The target is a lipocalin-like protein from Arenibacter, and the sequence used here may be just one domain of it. The binder, a 114-residue nanobody, addresses a site made of β-strands and neighbouring loops. All structures and binding effects below are computed predictions, with no experimental measurement behind them.

Target: MKETIILCLIFFHVGVFGQKVEPEVENEFIGSWSLVSITNIYENGNKVEPYGQNPDGLLIFDADGNYAIQILKKNRPLIASGNKNTSTAEENAAIVKGFNAHYGRYSVDPSTGIIAFNIVHASFPNWENKIQKRAFSCHNRVLTYKVTNTTQGDNAVIAEVVWKKRN

Starting nanobody: QVQLVESGGGLVQVGGSLRLSCVVSGSIGSNNLIGWYRQAPGKRREMVADIFSGGTTEYAGSVKGRFTISRDNAKKTSYLQMNNVKPEDTGVYYCRLWGGGAYWGQGTQVTVSS

Folding the sequences together gives this model.
């Protein structure tokens, strides 16, 4: 490749030089994604779905490096009074357990296959200003990310989230 | 052990119909995406249709209006109804499941004769 650089082409290399991000990987992420599943997969093969059957979810990645996630259990109870200021403690607990939302900044490291969620605000406040790093794969407009070798209780767990890109 | 077994392939005349089945066995979560893919000789494997466990569907443009994907969650089975088949529909049809792992079936041959 010794003929690839000529002095009058230095401007082409300066324009390309300094781009460390792989644009085709970011393009695959940009857009809106529907939740397929959230599954904890244990070493013994047991699978637990913490959001129950048919959870709803939306994940958005924008071109400016922002993301937003909302995940909800399908069957959250209505507040019996119809007034969110007069809900019971039991109603509040069920709603909080059935809901997960956070937003912030995202980045993709293609050399490691890691997506990082830099969480600015979250419905679970203990996640605020934390970075969640996840191994990912993205094939056929399906995004899977997971934390491998996680320990939860007495058993190792893979926490897996699957998204399908919307049209 | 999760296994996907496709069936219902065979020879079908141009303009005819064929129904493929994909039976899922083993321990899977209730939330998943099942897709049908196909591969013609010398071509890349391409998406045909997919269906969420909740019933939402998506189709490749080349089959929209001719093929219908469905599923029966109680039987852990997906169906691909292929109507008005064309020669370009010839290929090996594969089932895939996403969610609680990712799995492929071994495929079933569909041959459209003129």

Numbering runs sequentially along each chain rather than following an antibody scheme. Each mutant is made from, and compared with, the parent, meaning the best design up to that point.

## Mutant 1: N31Y and E58N

Combining N31Y in CDR1 with E58N in CDR2 is far inferior by the score. In the parent, binder Asn31 hydrogen-bonds to target Glu49 and the backbone of target Gly52 and Asn54, while binder Glu58 forms a salt bridge with target Lys164. The mutant has no dependable pose, and either the bulky ring or the lost charge could be responsible.

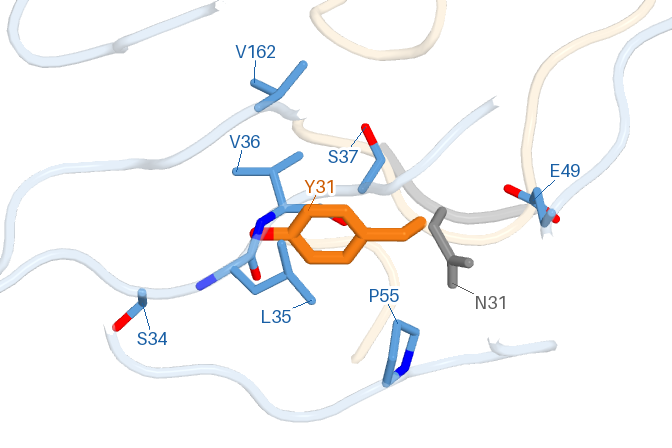
N31Y laid onto the parent's pose near target Ser37, Glu49 and Pro55, with the old side chain gray, the new one orange and target residues blue. Dashes in these pictures mark polar contacts in a single prediction; a bond that most other predictions lack is treated as absent in the text.

## Mutant 2: G29N and W98F

G29N in CDR1 with W98F in CDR3 also scores far below the parent. Binder Gly29 only grazes target Lys47 and Glu49, and binder Trp98 rests on target His139 and Val142. The altered nanobody cannot be placed reliably, and the two effects cannot be separated.

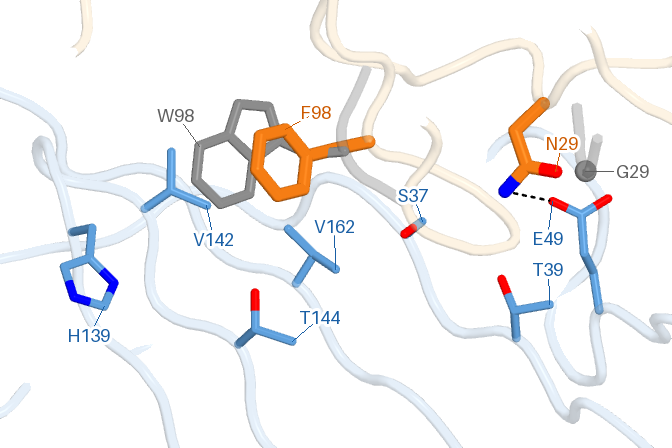
W98F and G29N with target Glu49, His139 and Val142.

## Mutant 3: G29D

By the score, G29D alone is far inferior. Binder Gly29 has little contact to lose, yet no credible pose remains. The loop may need glycine's backbone freedom, and a carboxylate near target Glu49 could add repulsion.

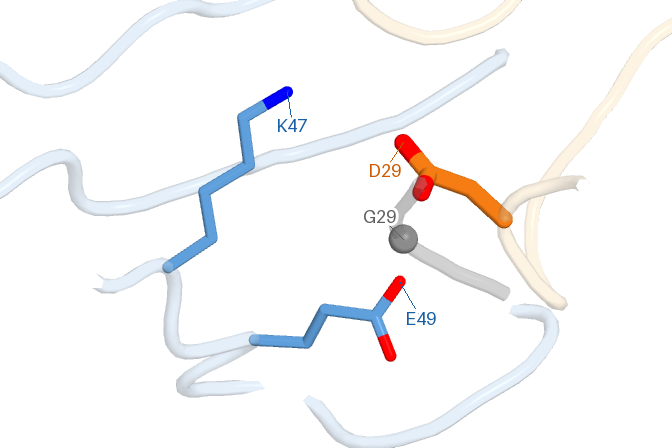
G29D beside target Lys47 and Glu49.

## Mutant 4: W98V

W98V is superior by the score and becomes the parent. The binder's indole gives up its packing on target His139 and Val142, and valine only brushes target Val36, Val142 and Val162. Contacts alone do not explain the gain, though a compact hydrophobic group may let CDR3 settle more easily over these valines.

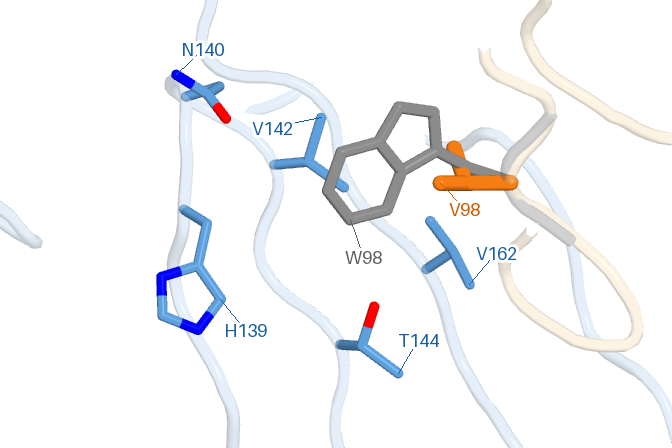
W98V near target His139, Val142 and Val162.

## Mutant 5: N32T and F52I

Pairing N32T in CDR1 with F52I in CDR2 gives a superior score, and both are carried forward. Binder residue 32 skims target Val36 before and after. Binder Phe52 lay against target Ser34, Val36 and Lys164, whereas isoleucine keeps only Val36. Binder Met47 now packs against target Asn140, and binder Glu58 against target Arg141 and Lys164, suggesting a closer fit along that edge.

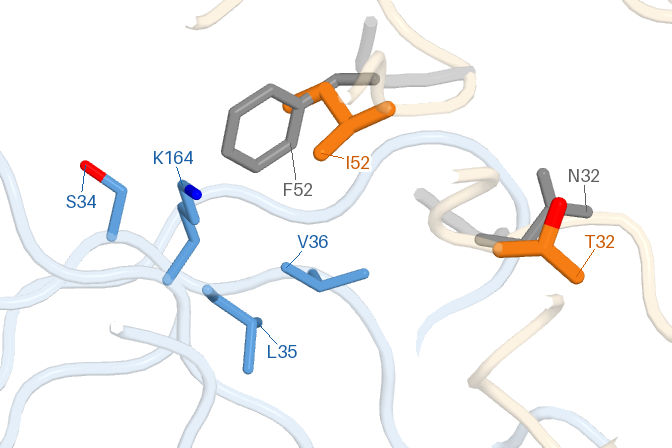
F52I and N32T with target Ser34, Val36 and Lys164.

## Mutant 6: I52F

The reversion I52F is far inferior by the score. The binder's ring reaches target Lys164 as well as Val36, and binder Ser53 gains a hydrogen bond to target Asn54, but the new packing of binder Met47 and Glu58 disappears. Since Thr32 is retained, this isolates isoleucine's advantage, which plausibly comes from leaving room around target Lys164.

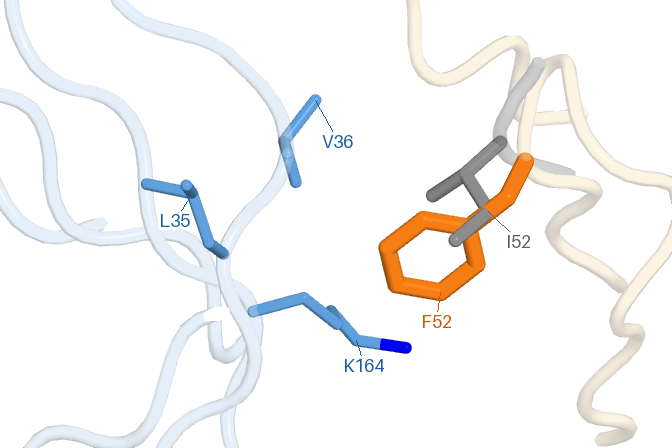
I52F against target Val36 and Lys164.

## Mutant 7: V98F and G100L

Two CDR3 substitutions, V98F and G100L, yield a far inferior score. In the parent, binder Val98 sits on target Val162, and the backbone of binder Gly100 hydrogen-bonds to target Lys47 and Glu160. No trustworthy pose survives, perhaps because either larger side chain holds the loop off the strands.

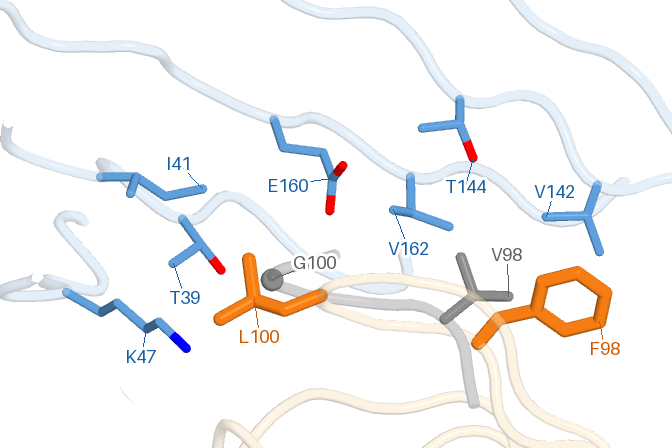
G100L and V98F near target Lys47, Glu160 and Val162.

## Mutant 8: D50Q

D50Q in CDR2 is inferior by the score, though not drastically. Binder Asp50 forms a salt bridge with target Lys164. Glutamine instead hydrogen-bonds to the backbone of target Asn140, and the binder's framework Tyr37 also gains a bond to that residue. These neutral bonds apparently fail to make up for the charge pair.

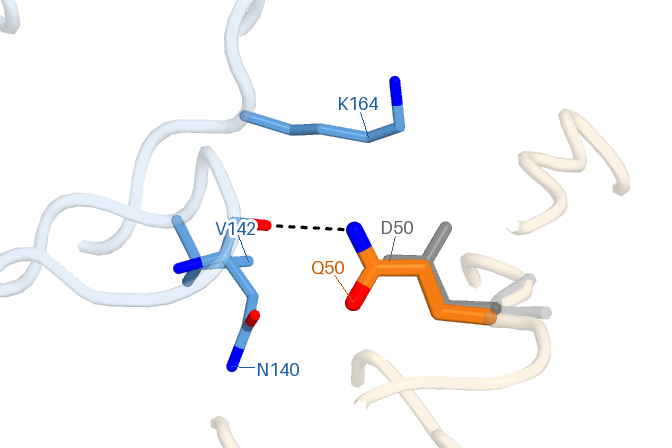
D50Q with target Asn140 and Lys164.

## Mutant 9: N31F and T32N

With N31F and T32N in CDR1, the score is far inferior. Binder Phe31 makes no lasting contact, forfeiting asparagine's bonds to target Glu49, Gly52 and Asn54. Binder residue 32 still skims target Val36, but binder Ile52 leaves it, and binder Gly100 gains a backbone bond to target Thr39. The lost Asn31 network is the likelier cause, since a phenyl ring cannot replace an amide's hydrogen bonds.

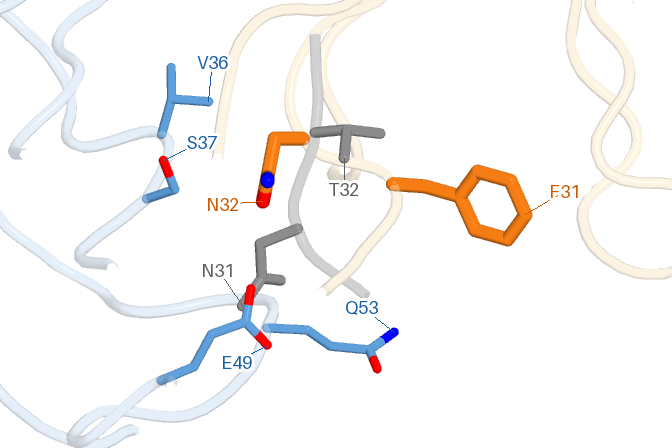
N31F and T32N near target Val36, Ser37, Glu49 and Gln53, with the parent laid onto the new pose.

## Mutant 10: D50E and G100Y

The mutant carrying D50E and G100Y is far inferior by the score, and its placement is uncertain. Glutamate keeps the charge that binder Asp50 offers target Lys164 but lengthens its reach. Tyrosine adds a ring where the binder's backbone meets target Lys47 and Glu160. Crowding there is plausible, but neither substitution is isolated.

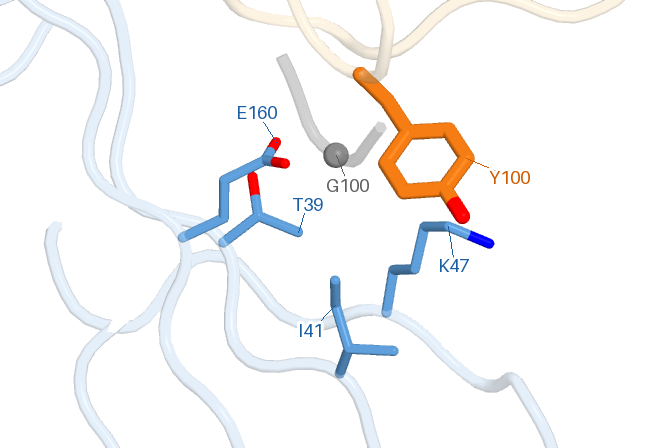
G100Y among target Thr39, Ile41, Lys47 and Glu160.

## Mutant 11: G101K

G101K in CDR3 scores far below the parent. Binder Gly101 bonds through its backbone to target Glu160, and lysine makes no stable contact despite its complementary charge. The nanobody shifts, gaining contacts with target Asn140 and Lys164 while CDR1 loses its backbone bonds to target Lys47 and Glu49. Loop shape seems to matter more here than charge.

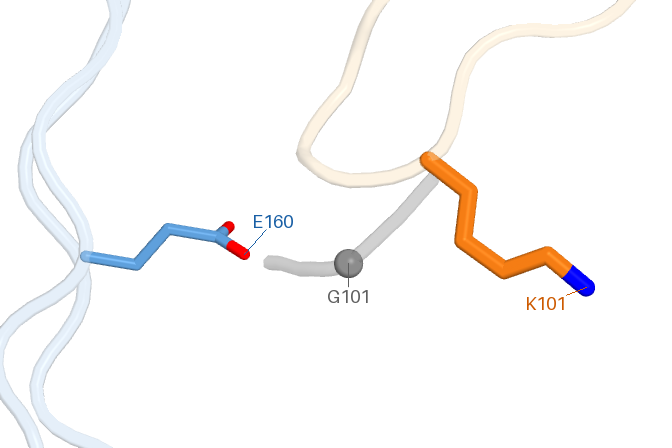
G101K beside target Glu160.

## Mutant 12: S30A and G100R

Together, S30A in CDR1 and G100R in CDR3 are far inferior by the score. Binder Ala30 still touches target Gln53 but loses serine's bonds to target Glu49. Binder Arg100 merely leans on target Lys47, without glycine's bonds to Lys47 and Glu160. The pose moves and further CDR1 bonds break, so both substitutions may contribute.

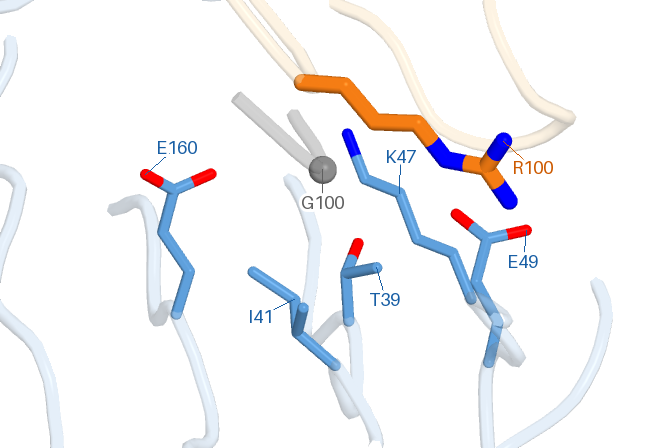
G100R near target Lys47, Glu49 and Glu160.

## Mutant 13: G101S and Y103L

A far inferior score follows G101S with Y103L, both in CDR3. Binder Gly101 and Tyr103 hydrogen-bond to target Glu160 and Lys47 respectively, and neither replacement keeps a consistent contact. The nanobody again shifts and sheds CDR1 backbone bonds, suggesting that the two loops depend on each other.

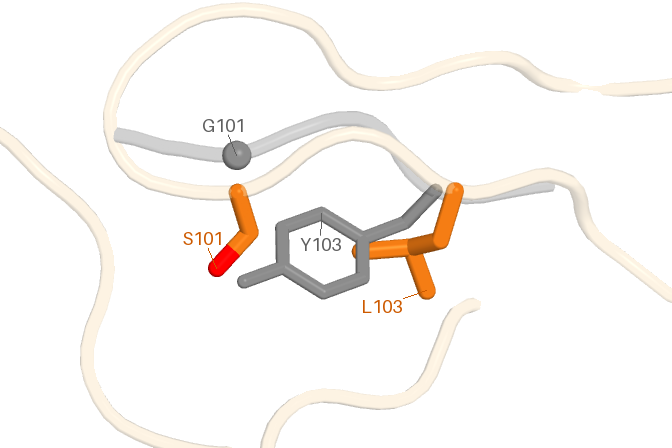
G101S and Y103L with the parent laid onto the new pose, and no target residue near enough to draw.

## Mutant 14: E58V

E58V is far inferior by the score. In the parent, binder Glu58 forms salt bridges with both target Arg141 and Lys164. Valine can make neither, and no convincing pose emerges, which argues that this basic patch needs an acidic partner.

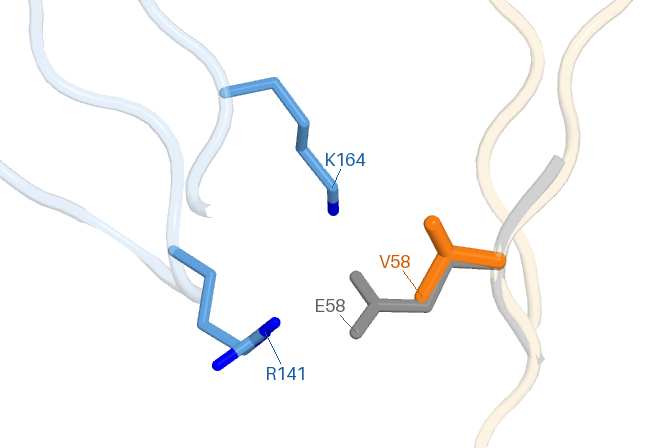
E58V laid onto the parent's pose beside target Arg141 and Lys164.

## Mutant 15: G99R

The score for G99R in CDR3 is far inferior. Binder Gly99 lies lightly over target Ser37, Thr39, Glu160 and Val162, and with arginine the pose becomes unreliable. A long side chain probably has no room there, even with an acid nearby.

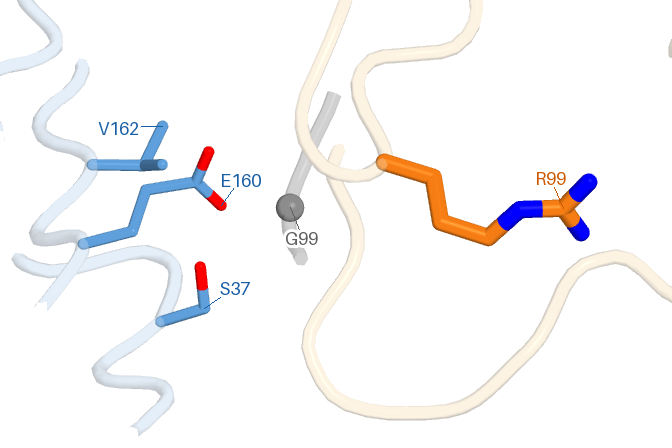
G99R near target Ser37, Glu160 and Val162.

## Mutant 16: T32N and E58D

T32N with E58D is superior by the score, and this mutant becomes the parent. Binder Asn32 grazes target Val36 as threonine did. Binder Asp58 keeps both salt bridges and the packing on target Lys164, losing only the packing on target Arg141. The shorter acid may hold its charge in place with less flexibility, but the contacts show no clear gain and neither substitution can take sole credit.

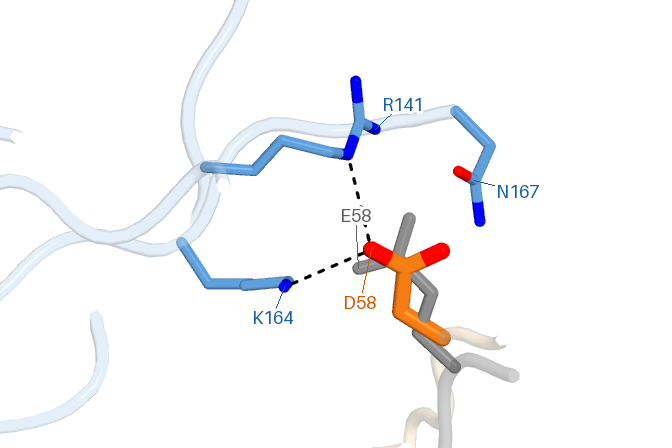
E58D with target Arg141, Lys164 and Asn167.

## Mutant 17: G100A

By the score, G100A is far inferior. One added methyl costs binder residue 100 its backbone bonds to target Lys47 and Glu160, leaving only faint contact. The pose shifts, and although CDR2 gains bonds to target Asn54, binder Ser27 and Ser30 lose backbone bonds to target Lys47 and Glu49. This position seems to need glycine's size or conformation, consistent with the leucine, tyrosine and arginine mutants.

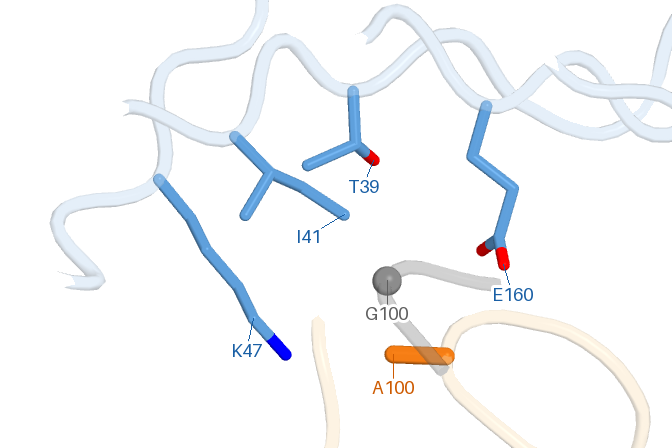
G100A among target Thr39, Ile41, Lys47 and Glu160.

## Mutant 18: N31F and I52L

N31F with I52L proves far inferior by the score. Binder Phe31 retains just a backbone bond to target Asn54, and binder Leu52 packs against target Lys164 in place of Val36. The nanobody moves and CDR1 loses other contacts. Every aromatic tried at position 31 fares badly, though always alongside a second substitution.

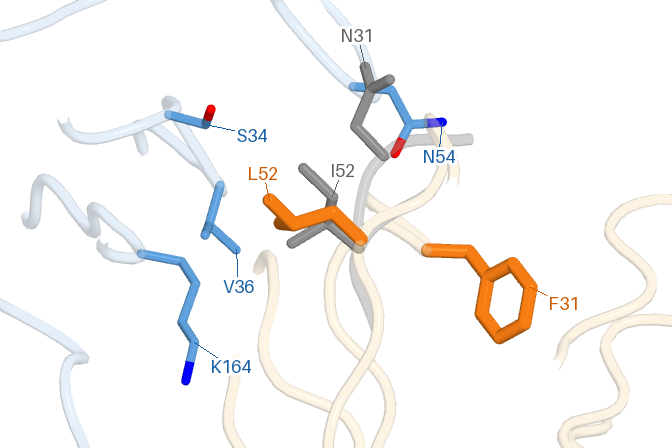
N31F and I52L near target Val36, Asn54 and Lys164, with the parent laid onto the new pose.

## The resulting design

Mutant 16 is the best overall, far superior to the start by the score and with a confidently predicted interface. It carries F52I, E58D and W98V, with position 32 back at asparagine.

Final nanobody: QVQLVESGGGLVQVGGSLRLSCVVSGSIGSNNLIGWYRQAPGKRREMVADIISGGTTDYAGSVKGRFTISRDNAKKTSYLQMNNVKPEDTGVYYCRLVGGGAYWGQGTQVTVSS

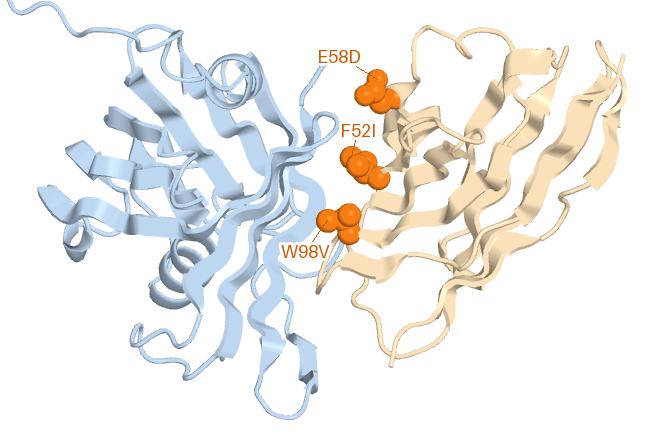
The final complex, with the target pale blue, the binder pale orange and the side chains that differ from the start as orange spheres.

## What the target wants

The predictions favor two polar anchors. At one, binder Ser27, Ser30 and Asn31 hydrogen-bond to target Lys47, Glu49, Gly52 and Asn54, while binder Gly100, Gly101 and Tyr103 bond to target Lys47 and Glu160. This calls for small polar side chains in CDR1, glycines in CDR3 and probably the hydroxyl of Tyr103. At the other, acids at binder positions 50 and 58 meet target Lys164, with 58 also reaching Arg141. Aspartate serves at both.

Between the anchors, the models prefer modest aliphatic side chains, with binder Ile52 on target Val36, Val98 on target Val162, and the unchanged Leu33 alongside. They disfavor aromatics at binder positions 52 and 98, and probably 31, as well as neutralizing either acid or replacing the glycines at 29 and 99 to 101.